The starting design is a 77-residue minibinder that settles into no reliable position against its target, a DUF4926 domain-containing protein from Campylobacter. Structures and outcomes here are computed rather than measured, each binding verdict being a prediction drawn from a modeled interface.

Target: MKLQNAVKLLKEFGEVKVHECGASVEIGAKTYGALTNCDEDAVLYLFEETKDERGEIYFSLIGSLKQMRERLQDLQMAA

Starting binder: QSSEESVKLLVIHIKFILEYNKFLKKQGLETVDIEKALANPFSASEVKAVKGMSAEELMKMSDKELKDHVEKVIKNQ

Predicted structure:
């Protein structure tokens, strides 16, 4: 998949930060993103980063844009 | 979950964290400790695969070498 498709999805849910190696959106304690091999537009990983109340960081890899959309929609509905 | 599936899942997460740390370094940000990042969701026995190894050592490993290493650690549990 291409980074621009991931950015298009992420923009629906918040302000997207785009960097050389990917793009992400922060929503509360969570960050959803796409990681590339820097300066390339092919997405290597889709991920969810969560920072808990103690500041510990953990990741969940997401298998597709469809699955990422579902997680983002669920998070938005809970808000 | 089968040991083969556990090996595959752990390898993918190790590679992701290494790539994510490259991104953080390029942004001038503090990198994530790979052992701590793996501790959720992986068990302590699985995290042993990276225990005592630097990011540089892990990055030098080919996909096959990393898979074989992880497989060996998990099988010895």
């Amino acid at each position: 998949m291409k980074l621009q498709n991931a950015v298009k999805l992420l923009k629906e849910f918040g302000e997207v930060k785009v960097h050389e190696c990917g793009a992400s959106v922060e929503i509360g304690a969570k960050t959803y993103g796409a990681l590339t091999n820097c300066d390339e537009d092919a997405v290597l990983y889709l991920f969810e980063e969560t920072k808990d109340e103690r500041g510990e960081i953990y990741f969940s890899l997401i298998g597709s844009l469809k699955q990422m959309r579902e997680r983002l929609q669920d998070l938005q509905m809970a808000a | 979950q089968s040991s083969e599936e556990s090996v595959k899942l752990l390898v993918i997460h190790i590679k992701f964290i290494l790539e994510y740390n490259k991104f953080l370094k390029k942004q001038g940000l503090e990198t994530v400790d790979i052992e701590k990042a793996l501790a959720n969701p992986f068990s302590a026995s699985e995290v042993k695969a990276v225990k005592g190894m630097s990011a540089e050592e892990l990055m030098k490993m080919s996909d096959k070498e990393l898979k074989d290493h992880v497989e060996k650690v998990i099988k010895n549990q």

Each design mutates the parent, the best binder so far. Residues belong to the binder unless marked as the target's.

## Design 1

Problem: What do Phe16→Ile, Glu19→Pro, Phe23→Tyr and Gln27→Asn do in helix 1?

Solution: Predicted affinity falls. Neither version docks convincingly, so contacts cannot say why, though proline tends to disrupt helices.

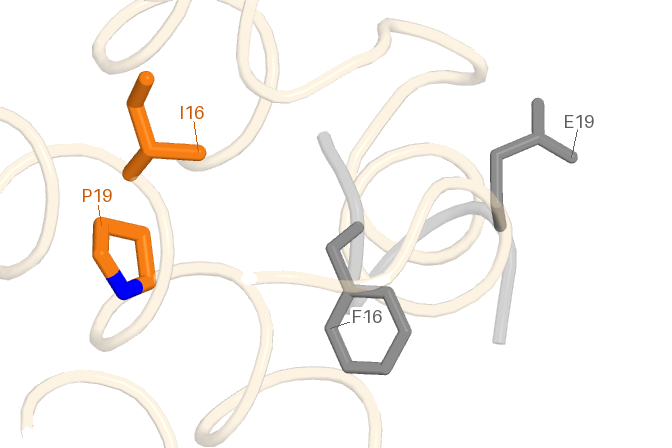
Phe16→Ile and Glu19→Pro overlaid on the new pose, old side chains gray and new orange, with no target residues (elsewhere blue) near enough to draw. Throughout, dashed lines are the polar contacts of just the one model drawn; the text counts only contacts that most of the models share.

## Design 2

Problem: How do His13→Ile and Lys15→Phe fare in the same helix?

Solution: The design is predicted to bind worse. Despite the added hydrophobic surface, its placement remains uncertain.

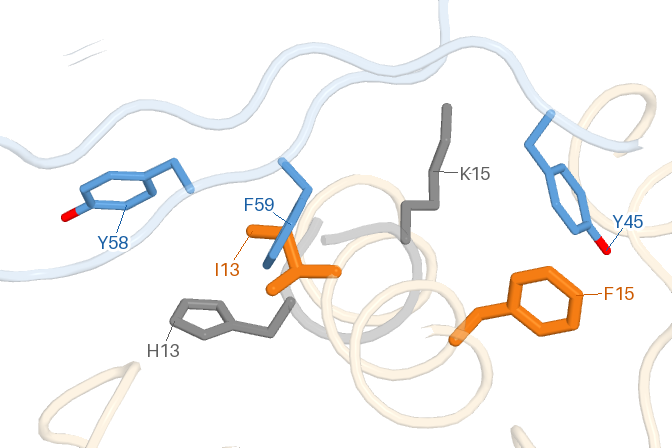
His13→Ile and Lys15→Phe overlaid on the new pose, with target Tyr45, Tyr58 and Phe59.

## Design 3

Problem: What follows from Asn40→Arg in helix 2?

Solution: Predicted affinity rises sharply, making this the parent. A defined pose appears, with Arg40 forming a salt bridge to target Asp52 and lying against target Tyr58. Arginine's reach and positive charge plausibly anchor the helix.

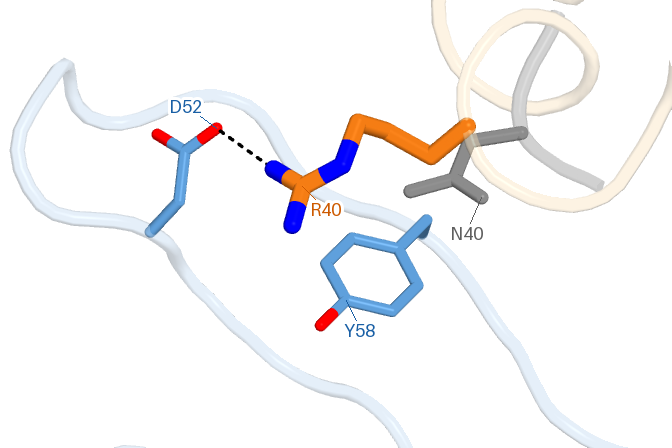
Asn40→Arg with target Asp52 and Tyr58.

## Design 4

Problem: What about Phe23→Ile, Ile34→Leu, Arg40→Asn and Ala55→Glu together?

Solution: Predicted affinity falls. Asn40 gives up the salt bridge, and the smaller Ile23 keeps target Cys21 and Leu35 but loses target His19. Either loss could matter; positions 34 and 55 lie off the interface.

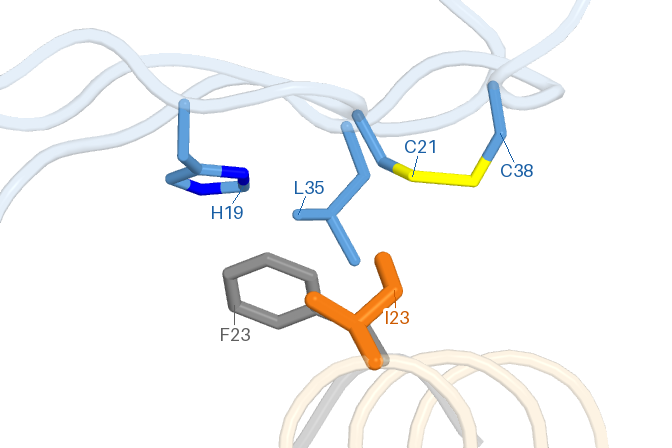
Phe23→Ile with target His19, Cys21, Leu35 and Cys38.

## Design 5

Problem: How does Ile12→Ala in helix 1 compare?

Solution: It is predicted to bind worse. Isoleucine rests on target Leu61, whereas alanine only grazes it, probably burying less hydrophobic surface.

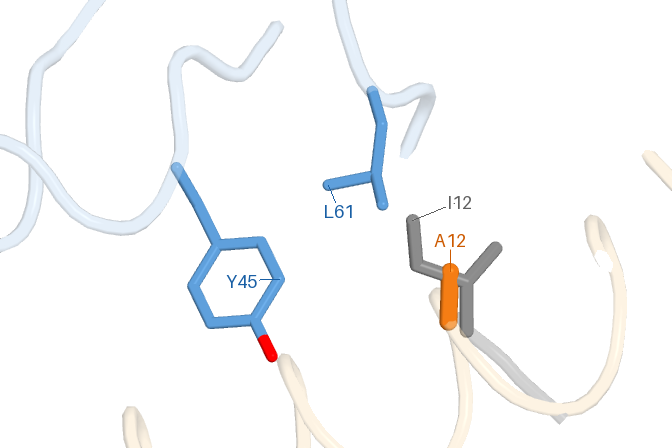
Ile12→Ala with target Tyr45 and Leu61.

## Design 6

Problem: What does Ala37→Gln do in helix 2?

Solution: Predicted affinity falls steeply. Glutamine stays on target Phe59 and adds a hydrogen bond to the backbone of target Ile57. However, Ile17 and Val32 leave target Phe59 and His13 leaves target Leu61, suggesting that the longer side chain disturbs nearby packing.

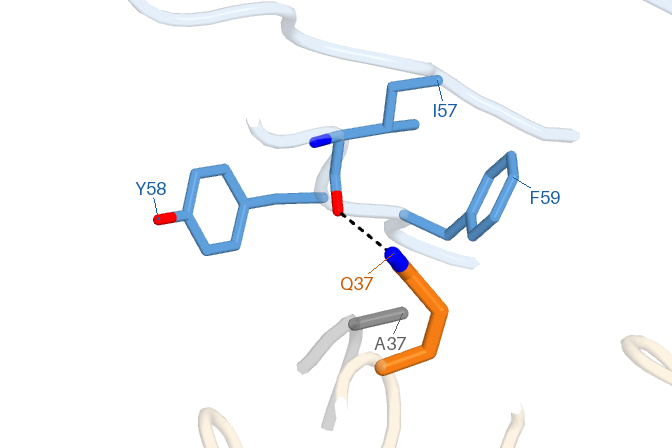
Ala37→Gln with target Ile57, Tyr58 and Phe59.

## Design 7

Problem: Does Ile17→Leu in helix 1 make a difference?

Solution: The design is predicted to bind far worse. Ile17 sits against target Phe59, but the leucine version cannot be placed reliably. Altered branching may fit poorly in this parent.

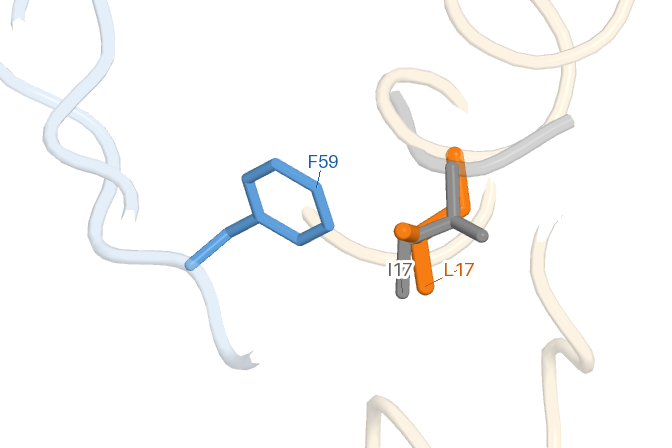
Ile17→Leu with target Phe59.

## Design 8

Problem: What happens with Lys15→Phe alone?

Solution: Predicted affinity falls a long way, and the pose becomes uncertain. Lys15 only brushes target Tyr45, so its contacts do not explain the drop.

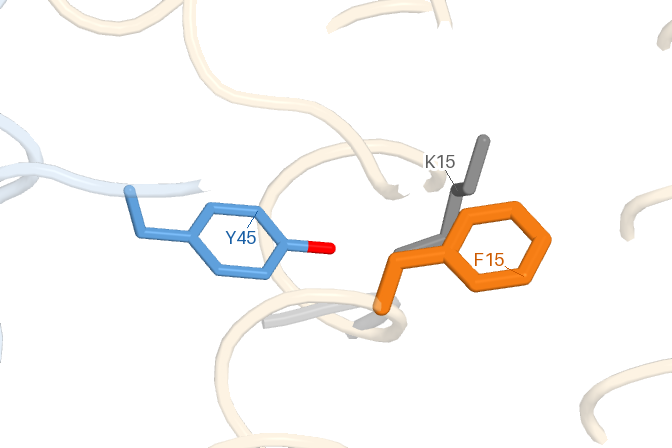
Lys15→Phe with target Tyr45.

## Design 9

Problem: Where do Phe23→Met, Ala37→Gln and Lys75→Leu lead?

Solution: Predicted affinity rises, and all three carry forward. Flexible Met23 covers target His19, Cys21 and Leu35 as phenylalanine does, Gln37 again bonds to the backbone of target Ile57, and position 75 stays off the interface.

Ile12, Ile17 and Tyr20 lose some packing, while Glu19 gains target Asn37 and Leu44, and Lys22 bonds to the backbone of target Asn37. Since Gln37 alone is unfavorable, its effect may depend on its companions, but no single mutation can take the credit.

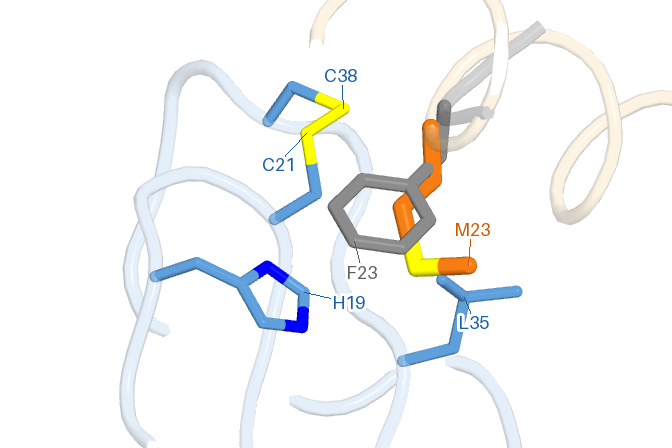
Phe23→Met with target His19, Cys21, Leu35 and Cys38.

## Design 10

Problem: How does Ile12→Ala fare in this parent?

Solution: Predicted affinity again falls. Both side chains merely skim target Tyr45 and Leu61, but Glu19 and Lys22 lose their hold on target Asn37, so the cost may be indirect.

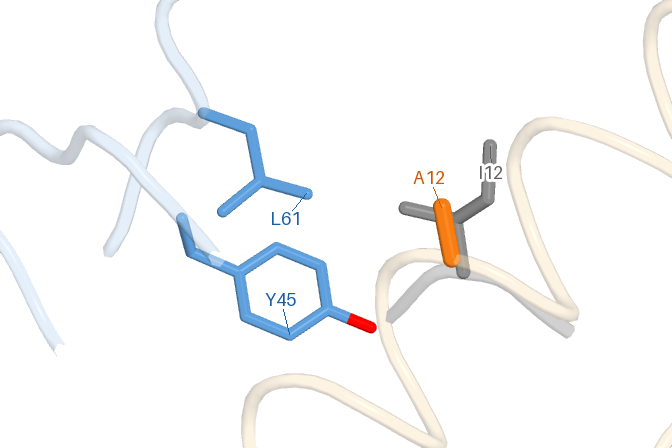
Ile12→Ala with target Tyr45 and Leu61.

## Design 11

Problem: What comes of Glu19→Ile with the loop mutation Met53→Leu?

Solution: This design is predicted to bind better and becomes the parent. Ile19 retains target Leu35 and Asn37 while losing target Leu44; position 53 makes no lasting contact. A hydrophobic side chain may suit target Leu35 better than a carboxylate does, though neither mutation is tested alone.

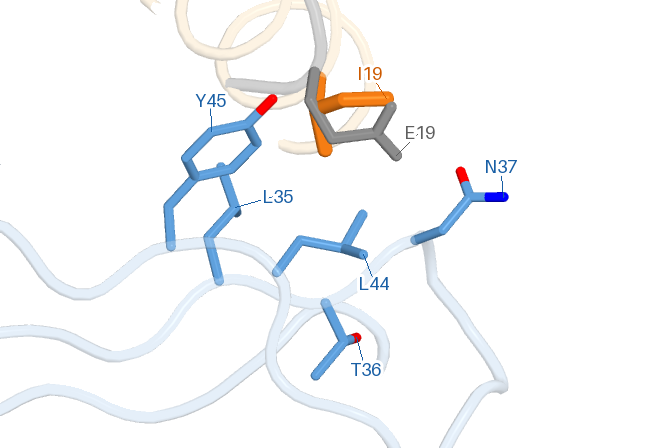
Glu19→Ile with target Leu35, Asn37 and Leu44.

## Design 12

Problem: What if Phe16→Leu, Met23→Arg, Lys26→Asn and Arg40→Leu are combined?

Solution: Predicted affinity falls sharply, and no dependable pose remains. In the parent, Phe16 nestles among target Leu35, Tyr45, Phe47, Phe59 and Leu61, while Lys26 and Arg40 form salt bridges to target Glu20 and Glu56, respectively. Losing the ring, losing those charges or placing arginine beside target Leu35 could each contribute.

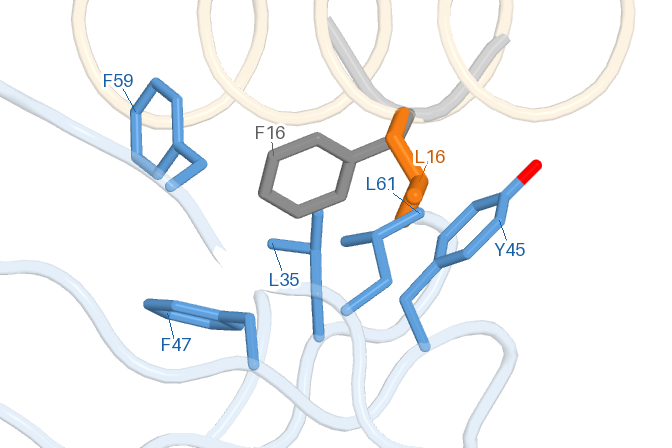
Phe16→Leu overlaid on the parent's pose, with target Leu35, Tyr45, Phe47, Phe59 and Leu61.

## Design 13

Problem: How do Ile12→Leu, Met23→Tyr, Leu53→Met and Leu75→Lys turn out?

Solution: The design is predicted to bind much worse. Tyr23 keeps target His19 and Cys21 but loses target Leu35, perhaps because its rigid, hydroxyl-tipped ring fits awkwardly. The other mutated positions make little or no contact, so the cause is uncertain.

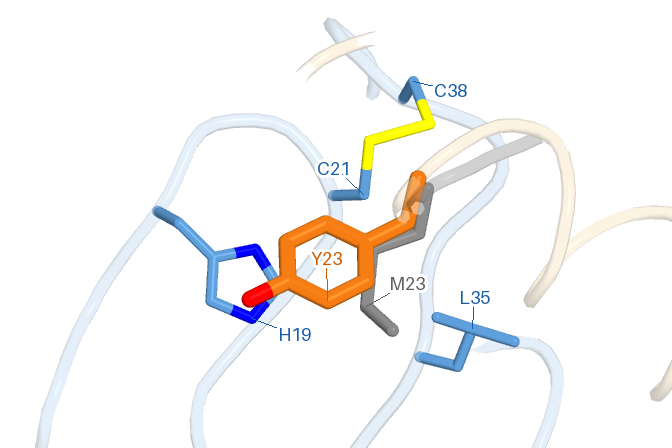
Met23→Tyr with target His19, Cys21, Leu35 and Cys38.

## Design 14

Problem: What is the effect of His13→Tyr, Ile19→Val, Tyr20→Phe and Lys22→Leu?

Solution: Predicted affinity falls heavily. Phe20 keeps its aromatic packing but lacks the hydroxyl that bonds to target Glu49, and Leu22 loses lysine's hydrogen bond to target Asn37. Val19 trades target Asn37 for target Tyr45, and Tyr13 hardly meets target Leu61. The missing hydrogen bonds likely contribute.

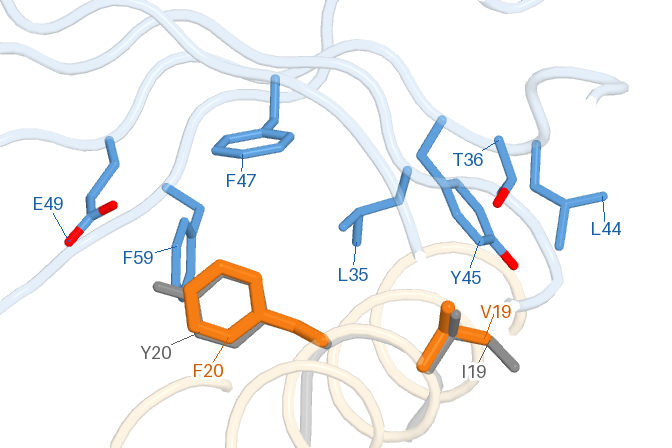
Tyr20→Phe and Ile19→Val with target Leu35, Tyr45, Phe47, Glu49 and Phe59.

## Design 15

Problem: What about His13→Asn with Leu18→Ala in helix 1?

Solution: This design is predicted to bind worse. Asn13 loses histidine's contact with target Leu61, a plausible cause. Position 18 does not engage the target, although it might support the binder's fold.

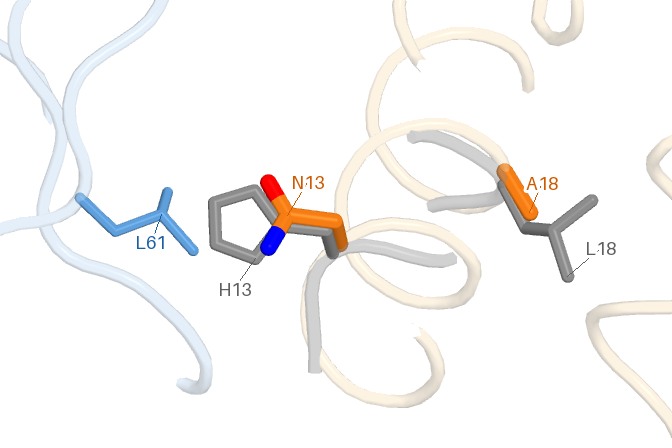
His13→Asn and Leu18→Ala with target Leu61.

## Design 16

Problem: Where do Phe16→Met, Lys22→Phe and Gln27→Ser take the binder?

Solution: Predicted affinity falls steeply, and the placement becomes unreliable. Losing the Phe16 ring and the Lys22 hydrogen bond probably matters more than changing Gln27, which only grazes target His19.

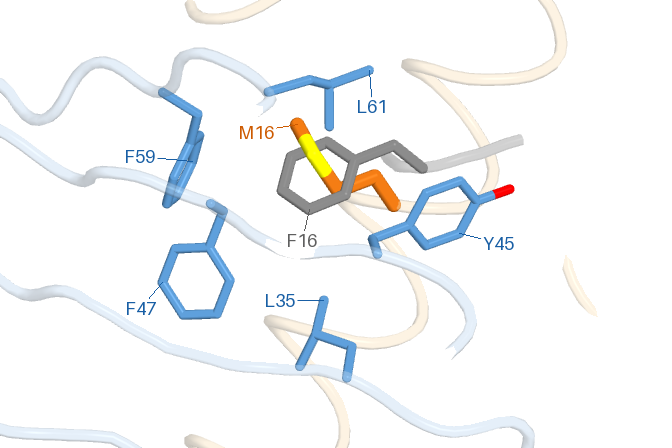
Phe16→Met with target Leu35, Tyr45, Phe47, Phe59 and Leu61.

## Design 17

Problem: What do Ser6→Arg, Leu9→Asp, Ile17→Leu and Lys67→Glu do together?

Solution: Predicted affinity rises, and all four are kept. Ile17 has no lasting target contact in this parent, whereas Leu17 reaches target Phe59. Leucine is strongly unfavorable in Design 7, so the changed surroundings may now suit it. The other mutations lie off the interface but could help indirectly.

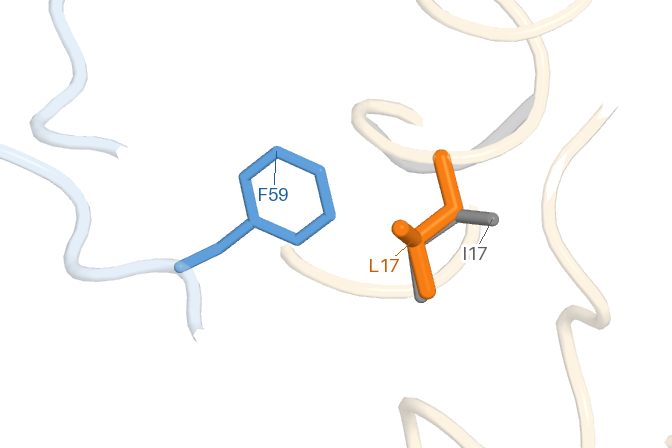
Ile17→Leu with target Phe59.

## What the target wants

Design 17 is the best overall, predicted to bind far better than the start, with a confidently modeled interface.

Its sequence: QSSEERVKDLVIHIKFLLIYNKMLKKQGLETVDIEKQLARPFSASEVKAVKGLSAEELMKMSDKELEDHVEKVILNQ

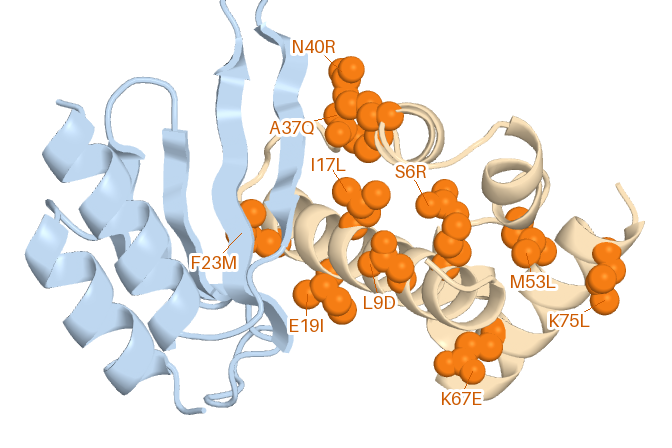
The final complex, target pale blue and binder pale orange, with side chains that differ from the start as orange spheres.

The predictions favor a hydrophobic face on helix 1 laid against the target's strands. Aromatic Phe16 sits at its center, flanked by His13 on target Leu61, Leu17 on target Phe59, and nonpolar Ile19 and Met23 on target Leu35. Tyr20 offers both a ring for packing and a hydroxyl for target Glu49.

Around that patch, they favor long polar side chains. Lys26 pairs with target Glu20, and Lys36 and Arg40 with target Glu56, while Lys22 hydrogen-bonds to target Asn37 and Gln37 to the backbone of target Ile57. Arg40 is the only gain isolated by a single mutation.

They disfavor alanine at 12, phenylalanine at 15, and combinations that replace Phe16 or His13, put tyrosine at 23, or strip away the polar contacts. Gln37 and Leu17 each lower predicted affinity alone yet appear in the best design, so a mutation has to be judged together with the sequence around it.